The starting design is a 123-residue nanobody modelled against a PNT domain-containing protein, with all three CDRs on a largely helical surface.

Target sequence: MPAQVPPLTPGTNKKMTEALKASFASWEKEQIKLNIVKDPREWNETAVEHWLSWAIREFSLEGVKLQQFCMRGKDICAMGKEAFLARAPPFMGDILWEHLEILQKGVEYTDCYPP

Starting binder sequence: QVQLVESGGGLVQAGGSLRLSCAASGFILPFTAMGWYRQAPGKEREFVAAIVIRGGNTYYADSVKGRFTISRDNAKNTVYLQMNSLKPEDTAVYYCAVVLLWNIGKPDRADYWGQGTQVTVSS

A model of the two together, with the target as the first chain:
């Protein structure tokens, strides 16, 4: 890959939005396949493990340790952002926390990119 | 489409300060950070600092911790880099970028980049 910073292109925003939509759809498929409830506050420890394993694969989360999150969804959701982020490497925890917030609120990814 | 407008670069003596700004127009996406990379002549681009857009957390390269501070004006969608105690090795072109969170450590993958602003620190 060249070291030069590439110029902005008209398609860059659409590419980012399509990647995000694909990732949300990927979790929805995993969730249905494994019969995991939508509300993460109701996840048991096994569901949390499935979610983390999926996220590690989907986002290539180097350094995220499953053993740091052996708990129920209600415990993860209740610990608070600061405590959650302390359990993961920089940026990796932000990805997980942001996804968790979206799942708790039911915010659709289409709200970020109008048709 | 997204546009990034940088300002604030220039020439400064070692030990001095500069403040860079980057204004972004037209979007809020989840899973993004806005931040700064730099490239000195003959070197690869390197990460400097970033702020997670929705969460607000800030992160810094080890080489700038304690000297640089990144902040954001949410109302204007503008990110600032306060650079204090500047050293000659901070000399570089500084690029503002908006990047997916999982791409931050990969500077050769640009989602949106500014044109760059020169920072020169003389001894």
């Amino acid at each position: 890959m060249p070291a030069q910073v590439p110029p902005l292109t008209p398609g860059t925003n659409k590419k980012m939005t399509e990647a995000l939509k694909a990732s949300f759809a990927s979790w929805e498929k995993e969730q249905i396949k494994l019969n995991i409830v939508k509300d993460p506050r109701e996840w048991n420890e096994t569901a949390v493990e499935h979610w983390l394993s999926w996220a590690i694969r989907e986002f290539s989360l180097e350094g995220v340790k499953l053993q740091q999150f052996c708990m129920r969804g209600k415990d993860i959701c209740a610990m608070g952002k600061e405590a959650f982020l302390a359990r993961a490497p920089p940026f990796m925890g932000d990805i997980l926390w942001e996804h968790l917030e979206i799942l708790q609120k039911g915010v659709e990814y289409t709200d970020c990119y109008p048709p | 489409q997204v546009q990034l407008v940088e300002s604030g670069g220039g020439l400064v003596q070692a030990g001095g300060s500069l403040r860079l700004s980057c204004a972004a127009s037209g979007f809020i996406l989840p899973f993004t950070a806005m931040g700064w990379y730099r490239q000195a002549p003959g070197k690869e681009r390197e990460f400097v600092a970033a702020i997670v857009i929705r969460g607000g957390n800030t992160y810094y390269a080890d080489s700038v911790k304690g000297r640089f501070t990144i902040s954001r004006d949410n109302a204007k969608n503008t990110v600032y880099l306060q650079m204090n105690s500047l050293k000659p090795e901070d000399t570089a072109v500084y690029y503002c970028a908006v990047v997916l969170l999982w791409n931050i450590g990969k500077p050769d993958r640009a989602d949106y980049w500014g044109q760059g602003t020169q920072v020169t620190v003389s001894s």

Numbering is sequential along each chain, rather than by antibody convention. All structures and effects described here are computed, and none is confirmed by experiment.

In CDR1, binder Phe31 rests on a hydrophobic patch formed by target Leu20, Phe24 and Ile95. CDR2 covers target Phe91 and Asp94, while CDR3 extends from there to target Thr12, Asn13 and Met16. This design is the current lead at the outset.

The first mutant combines W102Y and D111I in CDR3, where Trp102 contacts target Leu20, Phe59 and Ile95, and Asp111 touches target Met16. Introduced together, the changes are a large setback for predicted binding. No reliable pose emerges; tyrosine may be too small to cover the same hydrophobic surface.

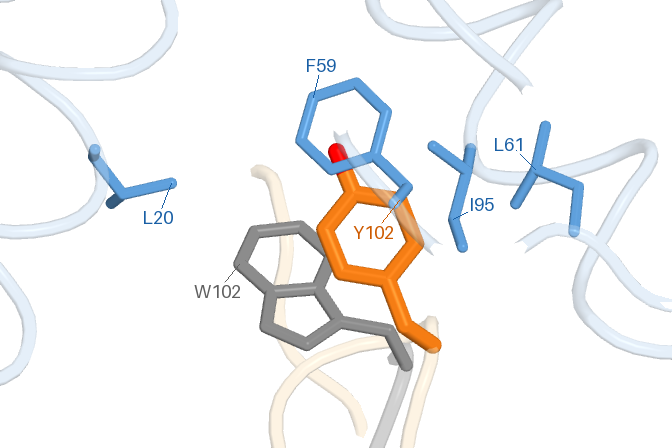
W102Y is shown with the old side chain in gray, the new one in orange, and target Leu20, Phe59 and Ile95 in blue. The close-ups each come from a single predicted structure, whose polar contacts are dashed; the text follows the consensus of the predictions, so the two can differ.

G55T alters a CDR2 glycine whose backbone hydrogen-bonds to target Lys81, and L101V shortens a CDR3 leucine lying against target Asp94 and Ile95. Placed in the current lead, the pair shifts modelled binding very unfavorably. The docking becomes uncertain, perhaps because threonine restricts the backbone or valine lacks reach.

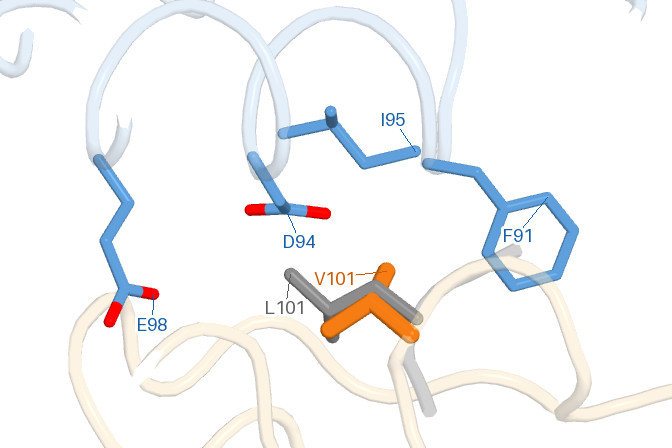
L101V is shown beside target Phe91, Asp94, Ile95 and Glu98.

T32L enlarges a CDR1 residue that grazes target Met16. Y59V accompanies it, removing a CDR2 ring that contacts target Pro90 and Phe91 and hydrogen-bonds to Asp94. Compared with the current lead, this mutant shows a large loss of predicted affinity. It cannot be placed confidently, and either crowding by leucine or loss of the tyrosine could contribute.

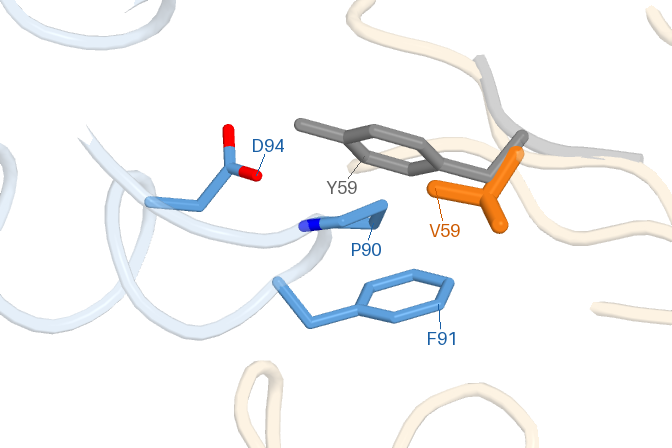
Y59V is shown beside target Pro90, Phe91 and Asp94.

N57Y and Y59W replace two CDR2 hydrogen-bond partners of target Asp94, while L100I reshapes a CDR3 contact with target Met16 and Leu20. After these changes, computed affinity is much lower. No dependable pose remains, possibly because two enlarged side chains crowd CDR2.

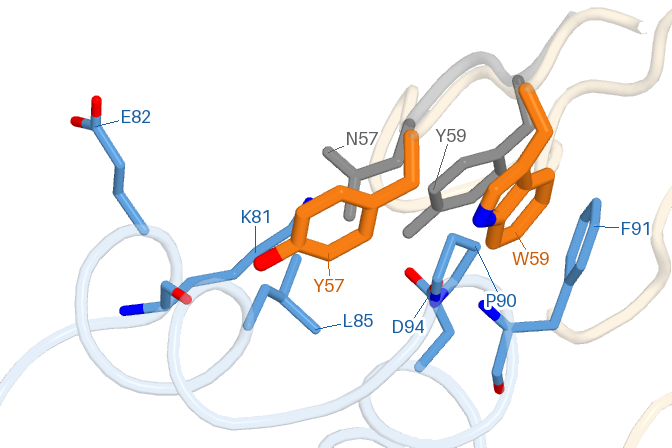
Y59W and N57Y are shown near target Lys81, Pro90, Phe91 and Asp94.

L100V, L101V and Y112S all shrink CDR3 side chains. The leucines cover target Met16, Leu20, Asp94 and Ile95, and Tyr112 touches target Leu8, Thr12 and Met16 while hydrogen-bonding to Asn13. The changes are expected to lower affinity sharply. The complex is poorly defined, plausibly because so much packing surface disappears at once.

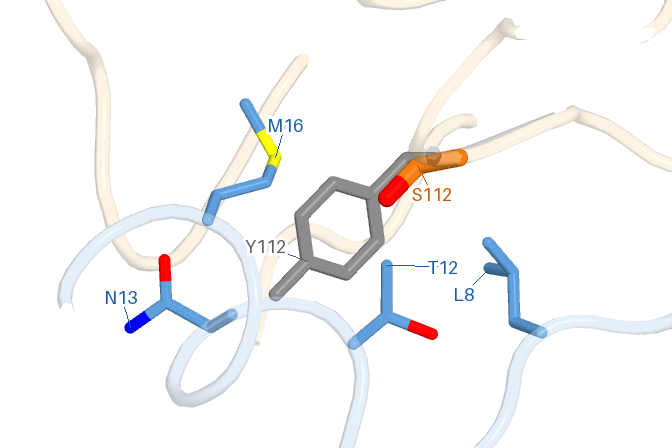
Y112S is shown beside target Leu8, Thr12, Asn13 and Met16.

F31L replaces the CDR1 ring that contacts the target's hydrophobic patch and its Glu98, His99 and Ile102. It comes with D108E, at a CDR3 position without lasting target contact. The predicted verdict is an improved binder, and both changes are carried forward. Leu31 gives up target His99 and Ile102 but keeps the patch and a backbone hydrogen bond to Glu98. Binder Leu4 and Leu29 gain target Leu8 and Tyr113, respectively, while binder Trp113 loses target Pro6. Leucine may let the binder settle more easily, although neither change is isolated.

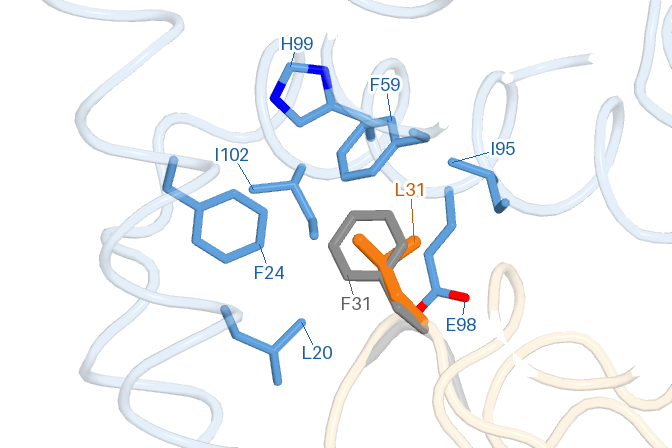
F31L is shown among target Leu20, Phe24, Ile95, Glu98, His99 and Ile102.

R54L removes a CDR2 salt bridge to target Glu98, and L101V again trims the leucine on target Asp94 and Ile95. Introducing them is a major setback for modelled binding. Without a trustworthy pose, the lost charge and the shorter side chain both remain possible causes.

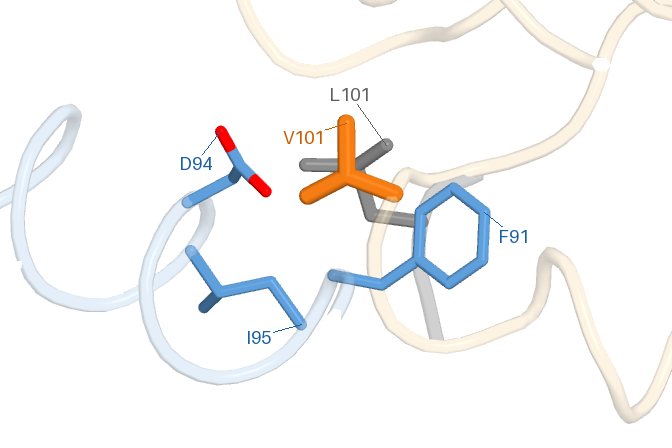
L101V is shown beside target Phe91, Asp94 and Ile95.

L29F, G55E and I104M alter one residue in each CDR. Leu29 touches target Met16, Leu20 and Tyr113, Gly55 bonds to target Lys81, and Ile104 rests on target Phe91. In the current lead, the set shifts predicted binding strongly for the worse. No clear pose results; glutamate could complement the lysine, but the site may need glycine's flexibility.

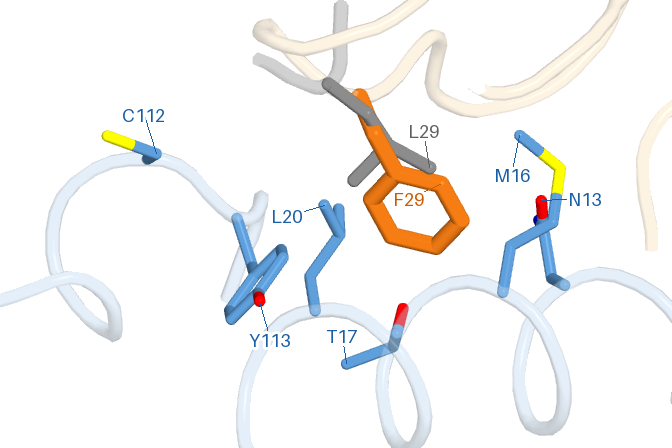
L29F is shown near target Met16, Thr17, Leu20 and Tyr113.

A50V enlarges a CDR2 residue against target Phe91, and D111N neutralizes the aspartate beside target Met16. Relative to the current lead, the mutant shows a steep loss of computed affinity. Its placement is unreliable, so contacts offer no explanation, though valine may not fit the alanine's space.

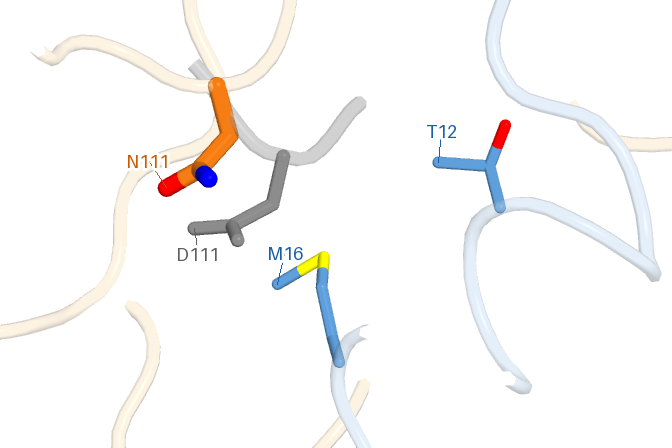
D111N is shown beside target Thr12 and Met16.

R54Q neutralizes the partner of target Glu98, and Y112F removes the hydroxyl from a residue now hydrogen-bonded to target Thr12 and Asn13. After both changes, predicted affinity is lower. Gln54 still touches Glu98 and gains a backbone hydrogen bond to target Lys81, while binder Gly55 loses its own. Phe112 keeps most of its packing but loses target Leu8 and both hydrogen bonds. The missing polar interactions probably contribute.

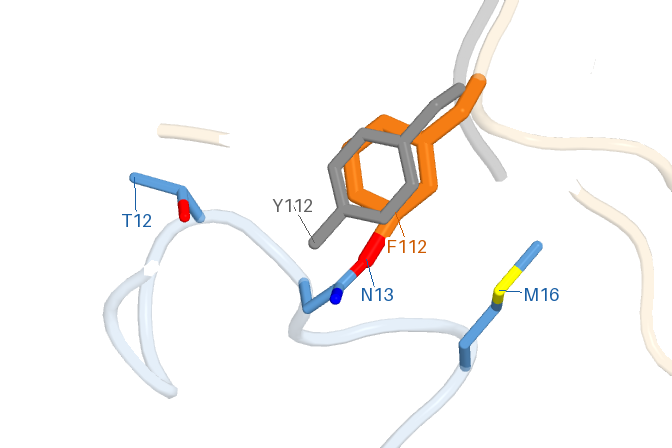
Y112F is shown beside target Thr12, Asn13 and Met16.

L31K replaces the leucine on the target's hydrophobic patch, and Y112F again alters the partner of target Thr12 and Asn13. Together they are expected to lower affinity greatly. The binder finds no convincing position. Since the other Y112F mutant retains a pose, the cost of burying lysine's charge is the likelier cause.

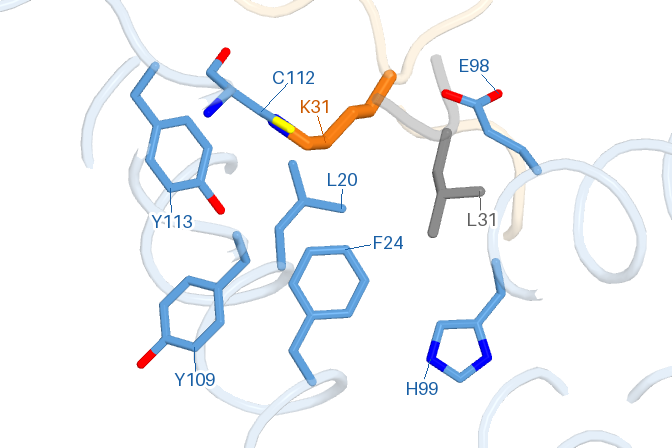
L31K is shown near target Leu20, Phe24, Glu98 and His99.

F27T in CDR1, R54Y and D111Y change residues that contact target Pro114, Glu98 and Met16, respectively. The computed verdict is an impaired binder. Tyr111 adds target Thr12 and Lys15, but Thr27 only brushes Pro114, and Tyr54 meets Glu98 without a salt bridge. Binder Leu4, Pro30 and Thr32 also lose contacts, and these losses appear to outweigh the gain.

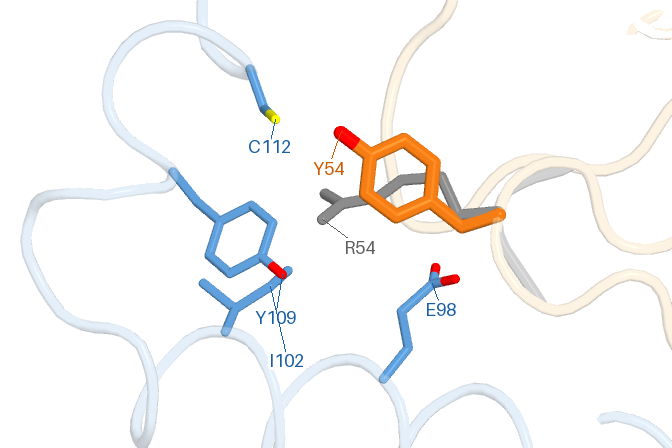
R54Y is shown near target Glu98, Ile102, Tyr109 and Cys112.

I104V, R109K and Y112D all fall in CDR3. Ile104 touches target Phe91, Arg109 has no persistent partner, and Tyr112 spans target Leu8, Thr12, Asn13 and Met16. Introduced into the binder, the changes improve predicted binding, and all three are kept. Val104 retains Phe91, Lys109 remains unengaged, and Asp112 hydrogen-bonds to target Thr12. The pose shifts, and binder Leu29 loses target Tyr113. A short hydrogen-bond acceptor may suit Thr12, but the contacts alone do not explain the gain.

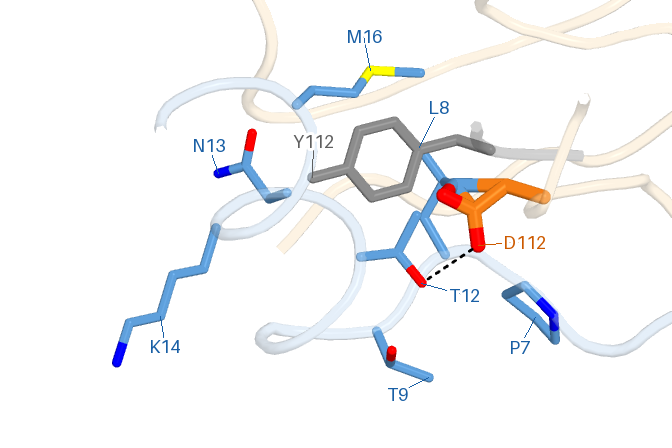
Y112D is shown near target Leu8, Thr12, Asn13 and Met16.

The next mutant carries L29I, N57L and E108Q. Leu29 lies on target Met16 and Leu20, Asn57 hydrogen-bonds to target Asp94, and Glu108 has no stable contact. Placed in the current lead, these changes shift modelled binding very unfavorably. Ile29 keeps its partners and Gln108 gains none, but Leu57 trades the hydrogen bond for contact with target Lys81. The binder moves, and its Pro30 and Leu31 lose hydrophobic contacts, suggesting that Asn57 may help hold it in register.

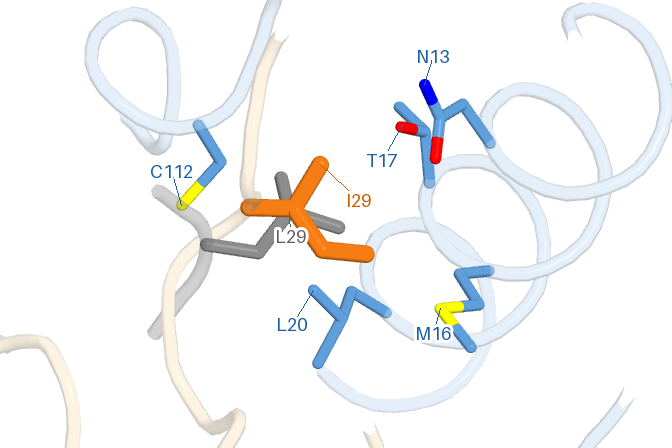
L29I is shown near target Met16, Thr17 and Leu20.

L31P replaces the leucine that fills the patch and bonds to target Glu98, while D112E lengthens the partner of target Thr12. Compared with the current lead, the mutant shows a large loss of expected affinity. In the altered pose, Glu112 keeps its hydrogen bond and binder Arg54 regains its salt bridge, but Pro31 touches only Glu98. Proline lacks both leucine's reach and a backbone NH, which probably explains the lost packing and hydrogen bond.

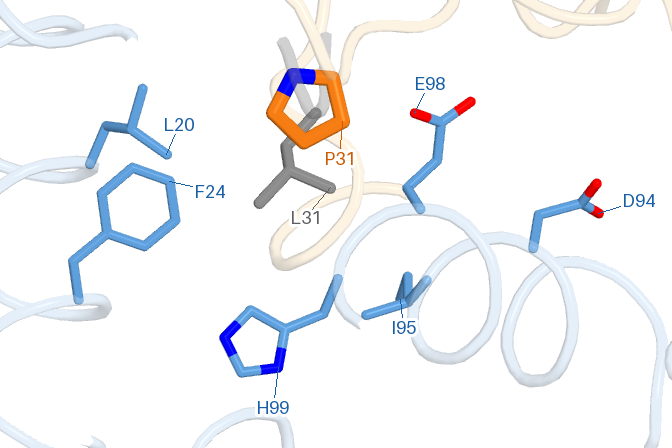
L31P is shown near target Leu20, Phe24, Ile95 and Glu98.

Y59K replaces the tyrosine on target Pro90, Phe91 and Asp94, and L100F enlarges the leucine on target Met16 and Leu20. After these changes, predicted affinity is higher, and both are retained. Lys59 touches only Phe91, while Phe100 keeps both partners. As the pose adjusts, binder Phe27 gains target Cys112 and Tyr113, binder Val52 gains target Phe91, and binder Trp102 loses target Leu20. The new ring may cover the nonpolar helix face more fully, although its effect cannot be separated from the lysine's.

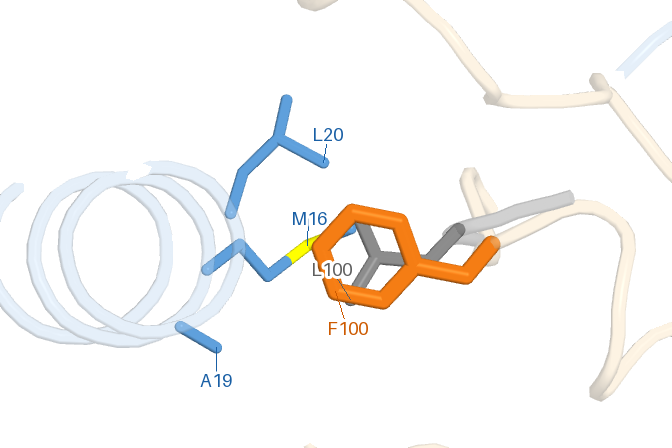
L100F is shown beside target Met16, Ala19 and Leu20.

This mutant is the best design overall, carrying F31L, Y59K, L100F, I104V, D108E, R109K and Y112D. Its interface is confidently modelled, and its predicted binding is far better than that of the starting design.

Final binder sequence: QVQLVESGGGLVQAGGSLRLSCAASGFILPLTAMGWYRQAPGKEREFVAAIVIRGGNTKYADSVKGRFTISRDNAKNTVYLQMNSLKPEDTAVYYCAVVFLWNVGKPEKADDWGQGTQVTVSS

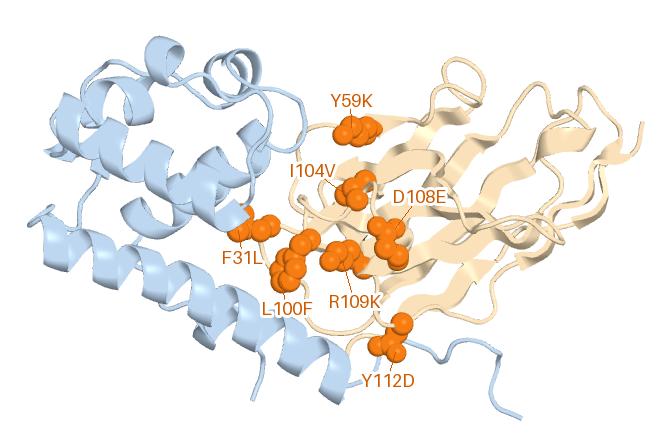
The final complex is shown with the target in pale blue, the binder in pale orange, and side chains that differ from the start as orange spheres.

For this target, the predictions favor a hydrophobic center edged with hydrogen bonds. Binder Leu29, Pro30, Leu31, Phe100, Leu101 and Trp102 cover the surface around target Met16, Leu20, Phe24 and Ile95, with leucine at position 31 and aromatic rings at 100 and 102. Small nonpolar side chains at binder positions 50, 52 and 104 surround target Phe91, and binder Phe27 covers the target's C-terminal end. The favored polar contacts join binder Asn57 to target Asp94 and binder Asp112 to target Thr12, while the backbones of binder Leu31 and Gly55 engage target Glu98 and Lys81.

The predictions disfavor lysine or proline at binder position 31, valine at 101, beta-branched residues at 100, and replacement of Arg54, Gly55 or Asn57. Because every mutant combines changes, each of these preferences remains an inference.